# Substitutions in a minibinder against sulfur reduction protein DsrE

The target was sulfur reduction protein DsrE from Lactobacillales.

Target sequence: MLKRVIFHVHEMKDWETILPTIQNALNDVEDLQVIVLANGRAVRVAVREEFHQSLEKLVKQGVTIELCQHALQAQGFDPEMVNNRLFTPITSGIAELINRQHDGYAYIRA

Starting binder sequence: NNLSPADQTLLIQSYLRWLERRFSPAQTEAIRRKLQSPRVRRRVLRRFADFLFNGDGDAEAVDANGETAADRLKRRIAEHLLAGNFDAV

Predicted complex (target, then binder):
Amino acid sequence: MLKRVIFHVHEMKDWETILPTIQNALNDVEDLQVIVLANGRAVRVAVREEFHQSLEKLVKQGVTIELCQHALQAQGFDPEMVNNRLFTPITSGIAELINRQHDGYAYIRA
Amino acid sequence: NNLSPADQTLLIQSYLRWLERRFSPAQTEAIRRKLQSPRVRRRVLRRFADFLFNGDGDAEAVDANGETAADRLKRRIAEHLLAGNFDAV
Repeated sequence: MLKRVIFHVHEMKDWETILPTIQNALNDVEDLQVIVLANGRAVRVAVREEFHQSLEKLVKQGVTIELCQHALQAQGFDPEMVNNRLFTPITSGIAELINRQHDGYAYIRA
Repeated sequence: NNLSPADQTLLIQSYLRWLERRFSPAQTEAIRRKLQSPRVRRRVLRRFADFLFNGDGDAEAVDANGETAADRLKRRIAEHLLAGNFDAV
């Protein structure tokens, strides 16, 4: 049975902890669909190149990495210009969290 | 705190689009021309990097004018560039 989880990252400091946690979830849970949603200051990861290799590895395993457009704009990014091979801008982080949990996604806050 | 060339392009192009929505075409073009100078571009990018790597304030908070901290930074830079005050950037 397909299992689904959305990980929520709000602060830049939480990326170091959540990335290995996501990899453990992929290794330990069969048929797991993973979304990672960043909002707040965590969207600064878009220019934090030290994380991009790890994020690319997760994307290659089917993880979707979402960045809240409101947060991106607040950090000075145009959401249309963010690297969409690695990141998926989404209109509203709070709506995404609500909708995914209504769709049966487990919620894990970094 | 180093921005890759792609990230530098992202930030400069994001800034130019932000300007187009808030400043006249003549003002935006004047700033665009100044950003062709590598020295001006590096100083502006250093200010953006400092905000992105070292800023701890609530970035999504808006002031009475509806502007975030990033908006105020971008407006301040624009005003200095238009006034020819490179050292204040």

All structures and effects on binding were computed rather than measured.

## Round 1: R17K

R17K was likely neutral for binding relative to the starting design. In helix 1 of the binder, lysine retained arginine's salt bridges to target D78 and E80, suggesting that either positive side chain suited this acidic pair. Binder S4 lost its hydrogen bond to target E49, and binder E60 its packing against target A74, at no evident cost. The starting design remained the current lead.

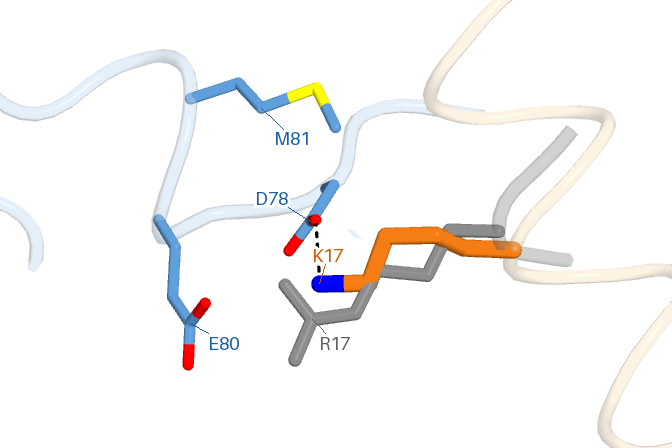
R17K beside target D78, E80 and M81, with the old side chain in gray, the new one in orange and target residues in blue. These views use one predicted model apiece and draw its polar contacts as dashes; the text counts only contacts that most of the models share.

## Round 2: E60T

With E60T, the binder was predicted to bind less strongly. The loop glutamate had rested against target A74, whereas the shorter threonine only grazed target A71 and A74. The backbone of binder D56 also lost its hydrogen bond to target R41. These losses may have outweighed a new salt bridge from binder R21 to target D78, and the substitution was dropped.

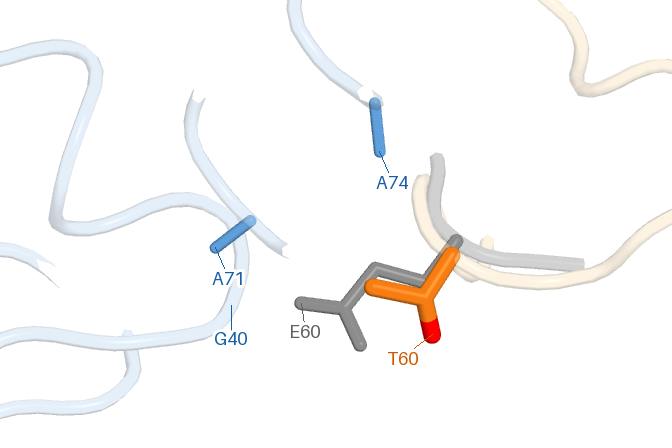
E60T with target G40, A71 and A74.

## Round 3: L52W

L52W probably made a far worse binder and was discarded. This helix 3 leucine had packed against target Q75 and F77 while its backbone hydrogen-bonded to target R44. The variant could not be placed reliably on the target, possibly because the indole was too large for the space that leucine filled.

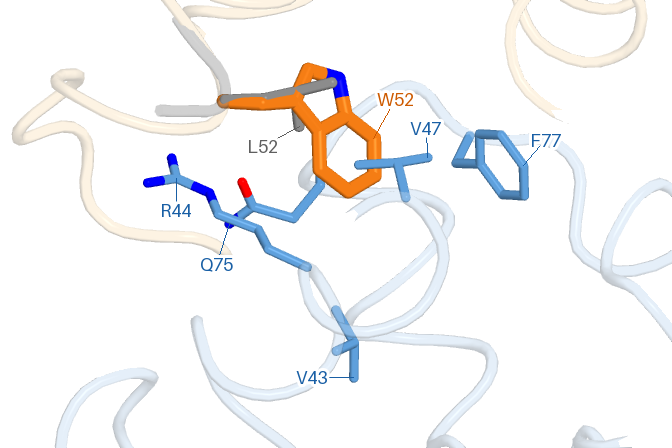
L52W with target R44, V47, Q75 and F77.

## Round 4: Q13H

Q13H amounted to a predicted downgrade in binding and was not kept. Both side chains lay against target M81 from helix 1, and binder A70 gained packing against target Q75. The contacts did not explain the decline.

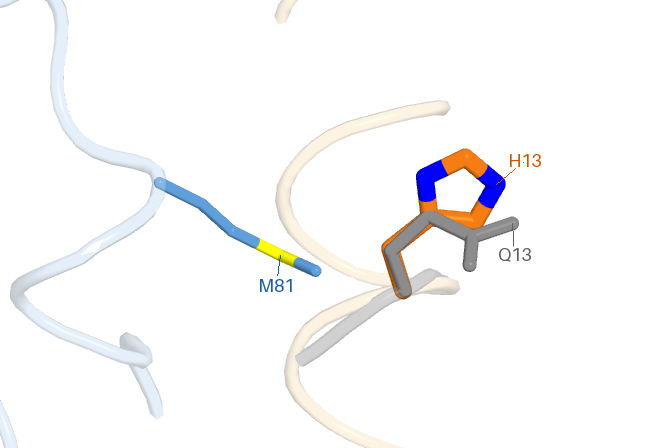
Q13H beside target M81.

## Round 5: D7S

D7S was computed to be strongly affinity-enhancing. In helix 1, aspartate had held a negative charge close to target E49. Serine preserved the packing against target V47 and hydrogen-bonded to E49, so the gain plausibly came from exchanging repulsion for a favorable polar contact. Binder R21 also formed a salt bridge with target D78. This variant became the current lead.

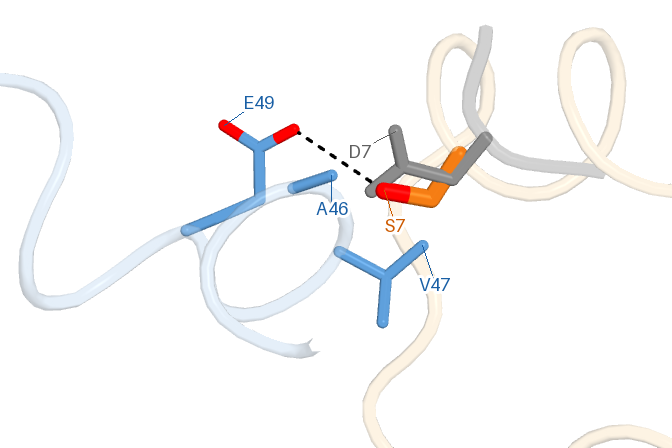
D7S with target A46, V47 and E49.

## Round 6: S14Y, R17L, L52D and A59Q

Following S14Y, R17L, L52D and A59Q, the modelled complex was far less stable, and no dependable binding arrangement emerged. In the current lead, binder S14 had contacted target F77 and D78, R17 had paired with target D78 and E80, L52 had covered target Q75 and F77, and loop residue A59 had met target A74. Crowding, lost salt bridges or a charge in place of leucine could each have contributed, but their effects were not separable. None of the four was kept.

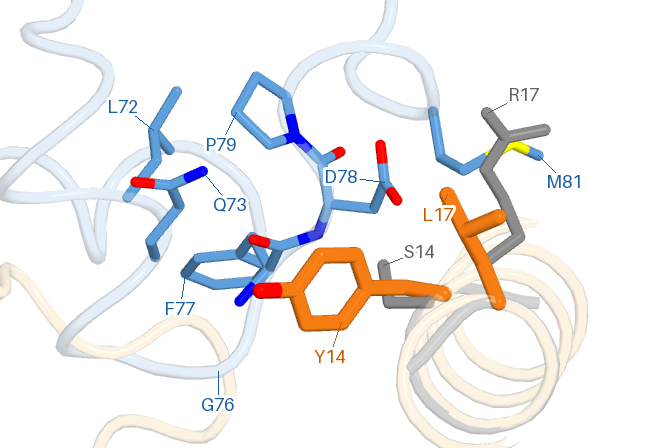
S14Y and R17L laid onto the earlier design's pose, with target residues including F77, D78 and M81.

## Round 7: D56E

Relative to the current lead, D56E was likely neutral for binding. The backbone of this loop aspartate had hydrogen-bonded to target R41, which glutamate only brushed. The retained negative charge near arginine may have compensated, or that bond may have mattered little. Aspartate stayed.

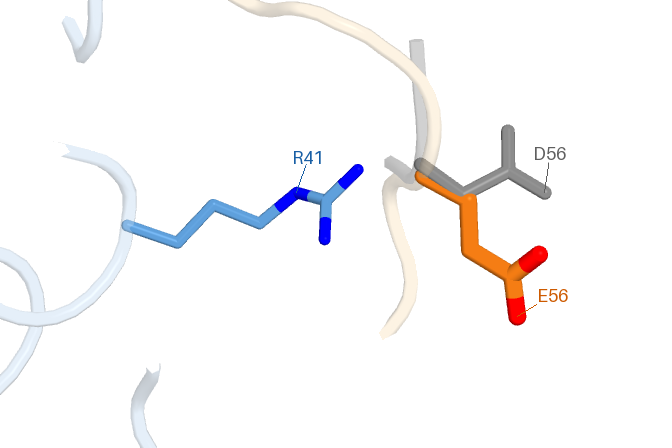
D56E beside target R41.

## Round 8: Q13Y

A binder carrying Q13Y was expected to bind about as strongly as the current lead. Tyrosine leaned on target M81 as glutamine had, and its ring found no additional partner. It was not carried forward.

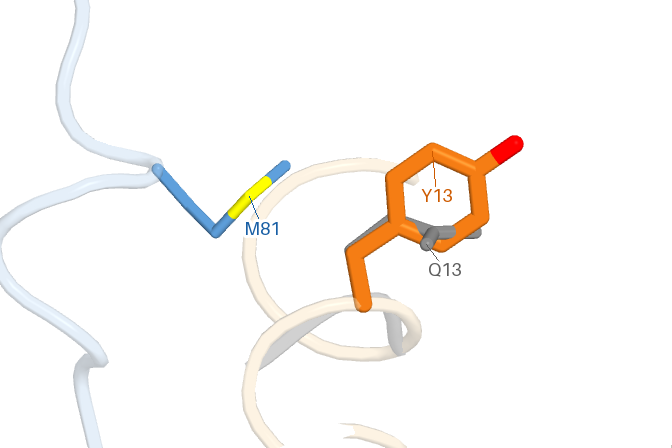
Q13Y beside target M81.

## Round 9: K74R

K74R was probably a neutral change for binding and was not adopted. From helix 4, lysine had scarcely reached target G76, whereas arginine packed against it and hydrogen-bonded to its backbone. Meanwhile, binder T68 replaced binder A59 in packing against target A74. The additional hydrogen bond thus brought no clear predicted benefit.

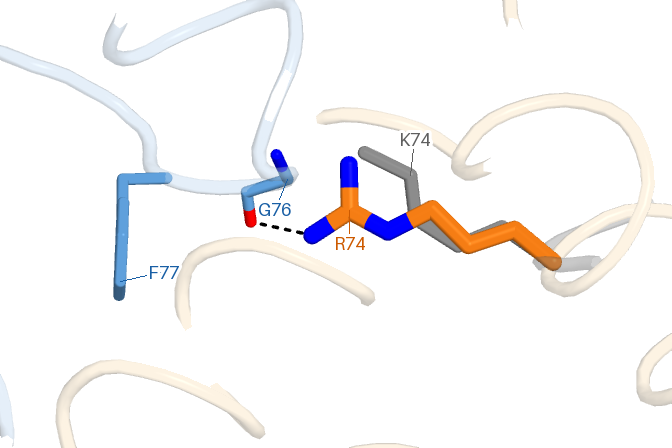
K74R with target G76 and F77.

## Round 10: Q13F

Q13F could be regarded as neutral for predicted binding. Phenylalanine kept the contact with target M81, but a fully nonpolar partner for that methionine apparently offered no advantage. Glutamine was retained.

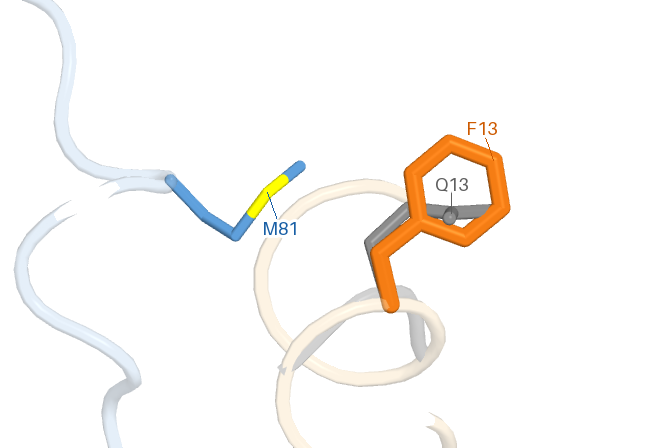
Q13F beside target M81.

## Round 11: G55Y

G55Y was predicted to be affinity-enhancing. This loop position hydrogen-bonded to target R44 through its backbone both before and after, while binder F51 lost its own backbone bond to that arginine. The contacts did not account for the gain, although replacing a flexible glycine may have steadied the loop. The current lead now carried D7S and G55Y.

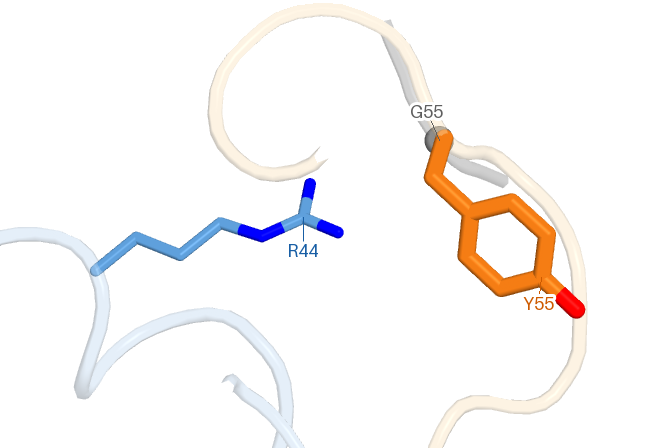
G55Y beside target R44.

## Round 12: Q13D

After Q13D, the computed complex was about equally stable, and the current lead was unchanged. Aspartate, like glutamine, lay against target M81. Tolerance of a short acid as well as tyrosine and phenylalanine suggested a fairly undemanding contact, leaving the histidine result unexplained.

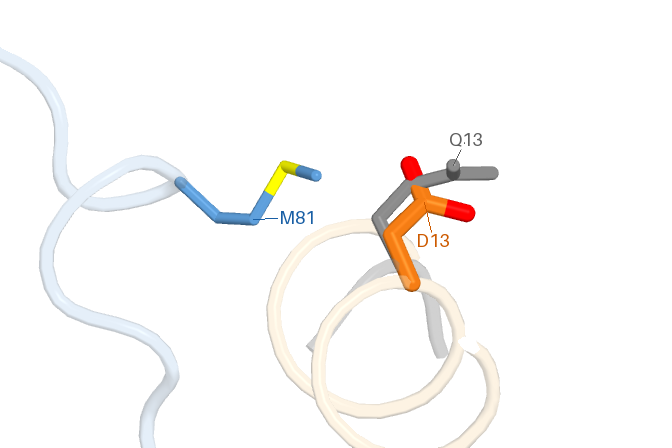
Q13D beside target M81.

## Round 13: A70E

A70E was likely to be highly detrimental to binding and was rejected. The helix 4 alanine had made only glancing contact with target A74, Q75 and G76, and the variant had no well-defined position on the target. A long, charged side chain may have lacked both room and a countercharge there.

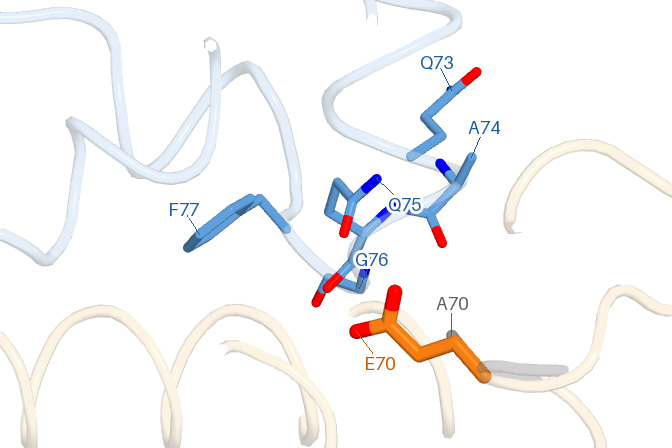
A70E laid onto the earlier design's pose, with target Q73 through F77.

## Round 14: G57W

With G57W, the binder was predicted to bind much less strongly, so glycine stayed. The backbone hydrogen bond from this loop position to target R41 persisted, and the contacts offered no explanation. The loop may have needed glycine's small size or its access to unusual backbone angles.

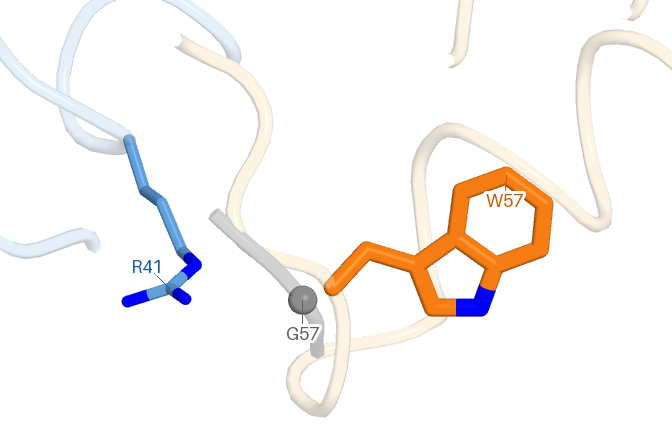
G57W beside target R41.

## Round 15: S7N

S7N gave what was predicted to be a far worse binder. Asparagine kept serine's packing against target V47 and hydrogen bond to target E49, and added a bond to the V47 backbone. Binder F51 also regained its backbone bond to target R44. However, packing was lost between binder S4 and target E49, and between binder L10 and target V82. The larger side chain may have disturbed the seating of helix 1, and serine was retained.

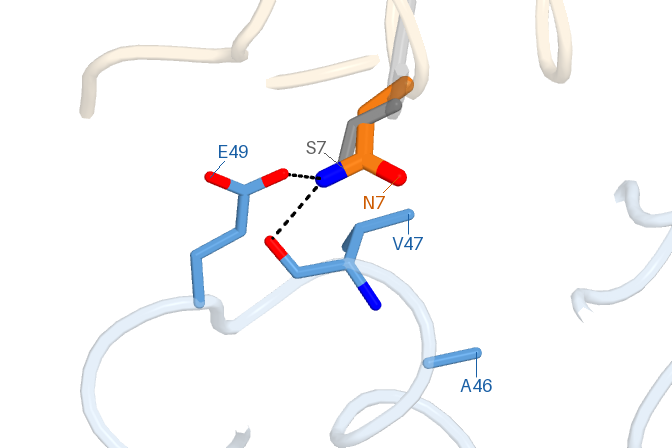
S7N with target A46, V47 and E49.

## Round 16: L52N

L52N represented a downgrade in modelled binding and was set aside. The backbone at this position still hydrogen-bonded to target R44 and now also to target R48, but the packing against target Q75 and F77 disappeared. Together with L52W, this suggested a need for a nonpolar side chain of moderate size.

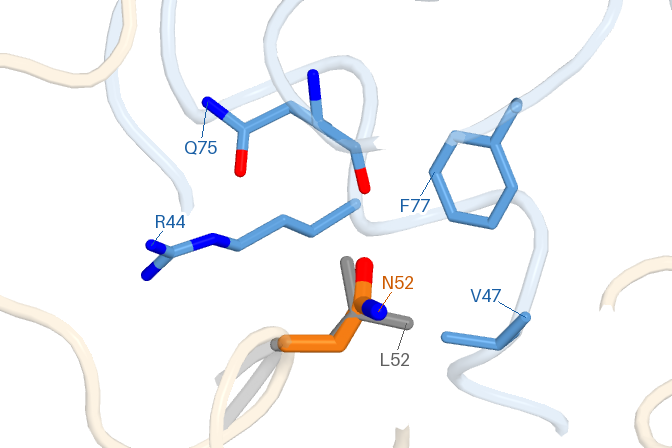
L52N with target R44, V47, Q75 and F77.

## Round 17: S7R, L11Q, T68S and A70E

The combination of S7R, L11Q, T68S and A70E was computed to be severely affinity-reducing and was discarded. It yielded no trustworthy complex from which to read new contacts. Previously, binder S7 had engaged target V47 and E49, L11 had packed against target F77, and loop residue T68 had skimmed target A74. A70E had been very unfavorable alone and might have sufficed here, although bulk at position 7 or polarity at position 11 could have added to the loss.

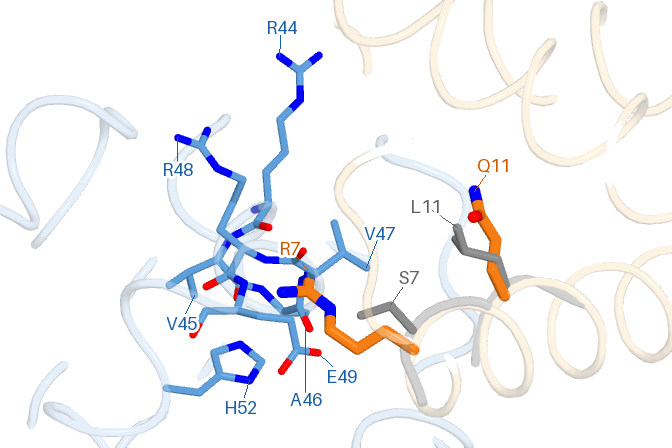
S7R and L11Q laid onto the earlier design's pose, with target residues including R44, V47, R48 and E49.

## Round 18: S14R

Following S14R, the predicted complex was far less stable, and the binder's placement became uncertain. The helix 1 serine had nestled against target F77 and D78 and hydrogen-bonded to the D78 backbone. Arginine was presumably too large for such a close approach, despite the acidic residues nearby. Serine was kept.

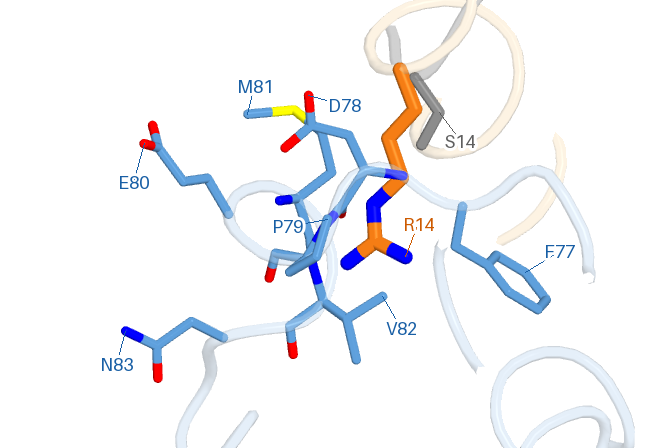
S14R laid onto the earlier design's pose, with target F77 through N83.

## Round 19: F53W, A59T, K74H and F86D

Together, F53W, A59T, K74H and F86D were likely beneficial for binding relative to the current lead. In helix 3, W53 kept phenylalanine's contact with target R48 and extended to target V47. In the loop, T59 exchanged alanine's contact with target A74 for packing and a hydrogen bond with target Q75. Binder H74 settled against target G76, which lysine had hardly reached, while binder position 86 made no persistent target contact in either form.

Elsewhere, binder F51 recovered its backbone bond to target R44, binder L52 gained packing against that arginine, and binder E60 lost its packing against target A74. Broader packing and the new hydrogen bonds plausibly helped, but no single substitution could be credited. All four were carried forward.

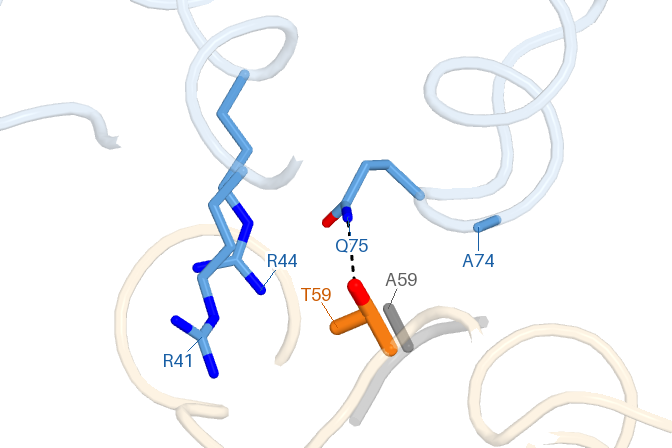
A59T with target R41, R44, A74 and Q75.

## Final design and predicted preferences of the target

The best design carried D7S, F53W, G55Y, A59T, K74H and F86D. It was predicted to bind far better than the starting design, with a confidently modelled interface.

Final binder sequence: NNLSPASQTLLIQSYLRWLERRFSPAQTEAIRRKLQSPRVRRRVLRRFADFLWNYDGDTEAVDANGETAADRLHRRIAEHLLAGNDDAV

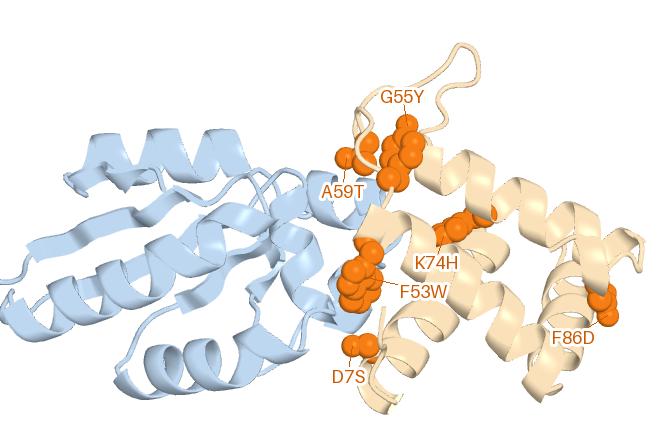
The whole final complex, with the target in pale blue, the binder in pale orange and side chains that differ from the start as orange spheres.

The predictions favored a nonpolar center in which binder L10, L11 and L52 met target F77, with leucine preferred to tryptophan or asparagine at position 52. Along helix 1, they favored small polar side chains at positions 7 and 14, facing target E49 and the D78 backbone, respectively. Arginine or lysine served at position 17 opposite target D78 and E80, while position 13 tolerated every replacement tried except histidine.

Helix 3 and the following loop engaged target R41 and R44 largely through backbone hydrogen bonds, with tyrosine preferred to glycine at binder position 55 and glycine to tryptophan at 57. A large aromatic at 53, threonine at 59 and histidine at 74 were supported only as a group with F86D. The predictions argued against a negative charge beside target E49, larger side chains at binder positions 7, 14 and 57, glutamate at 70, and extra hydrogen bonds gained at the expense of packing.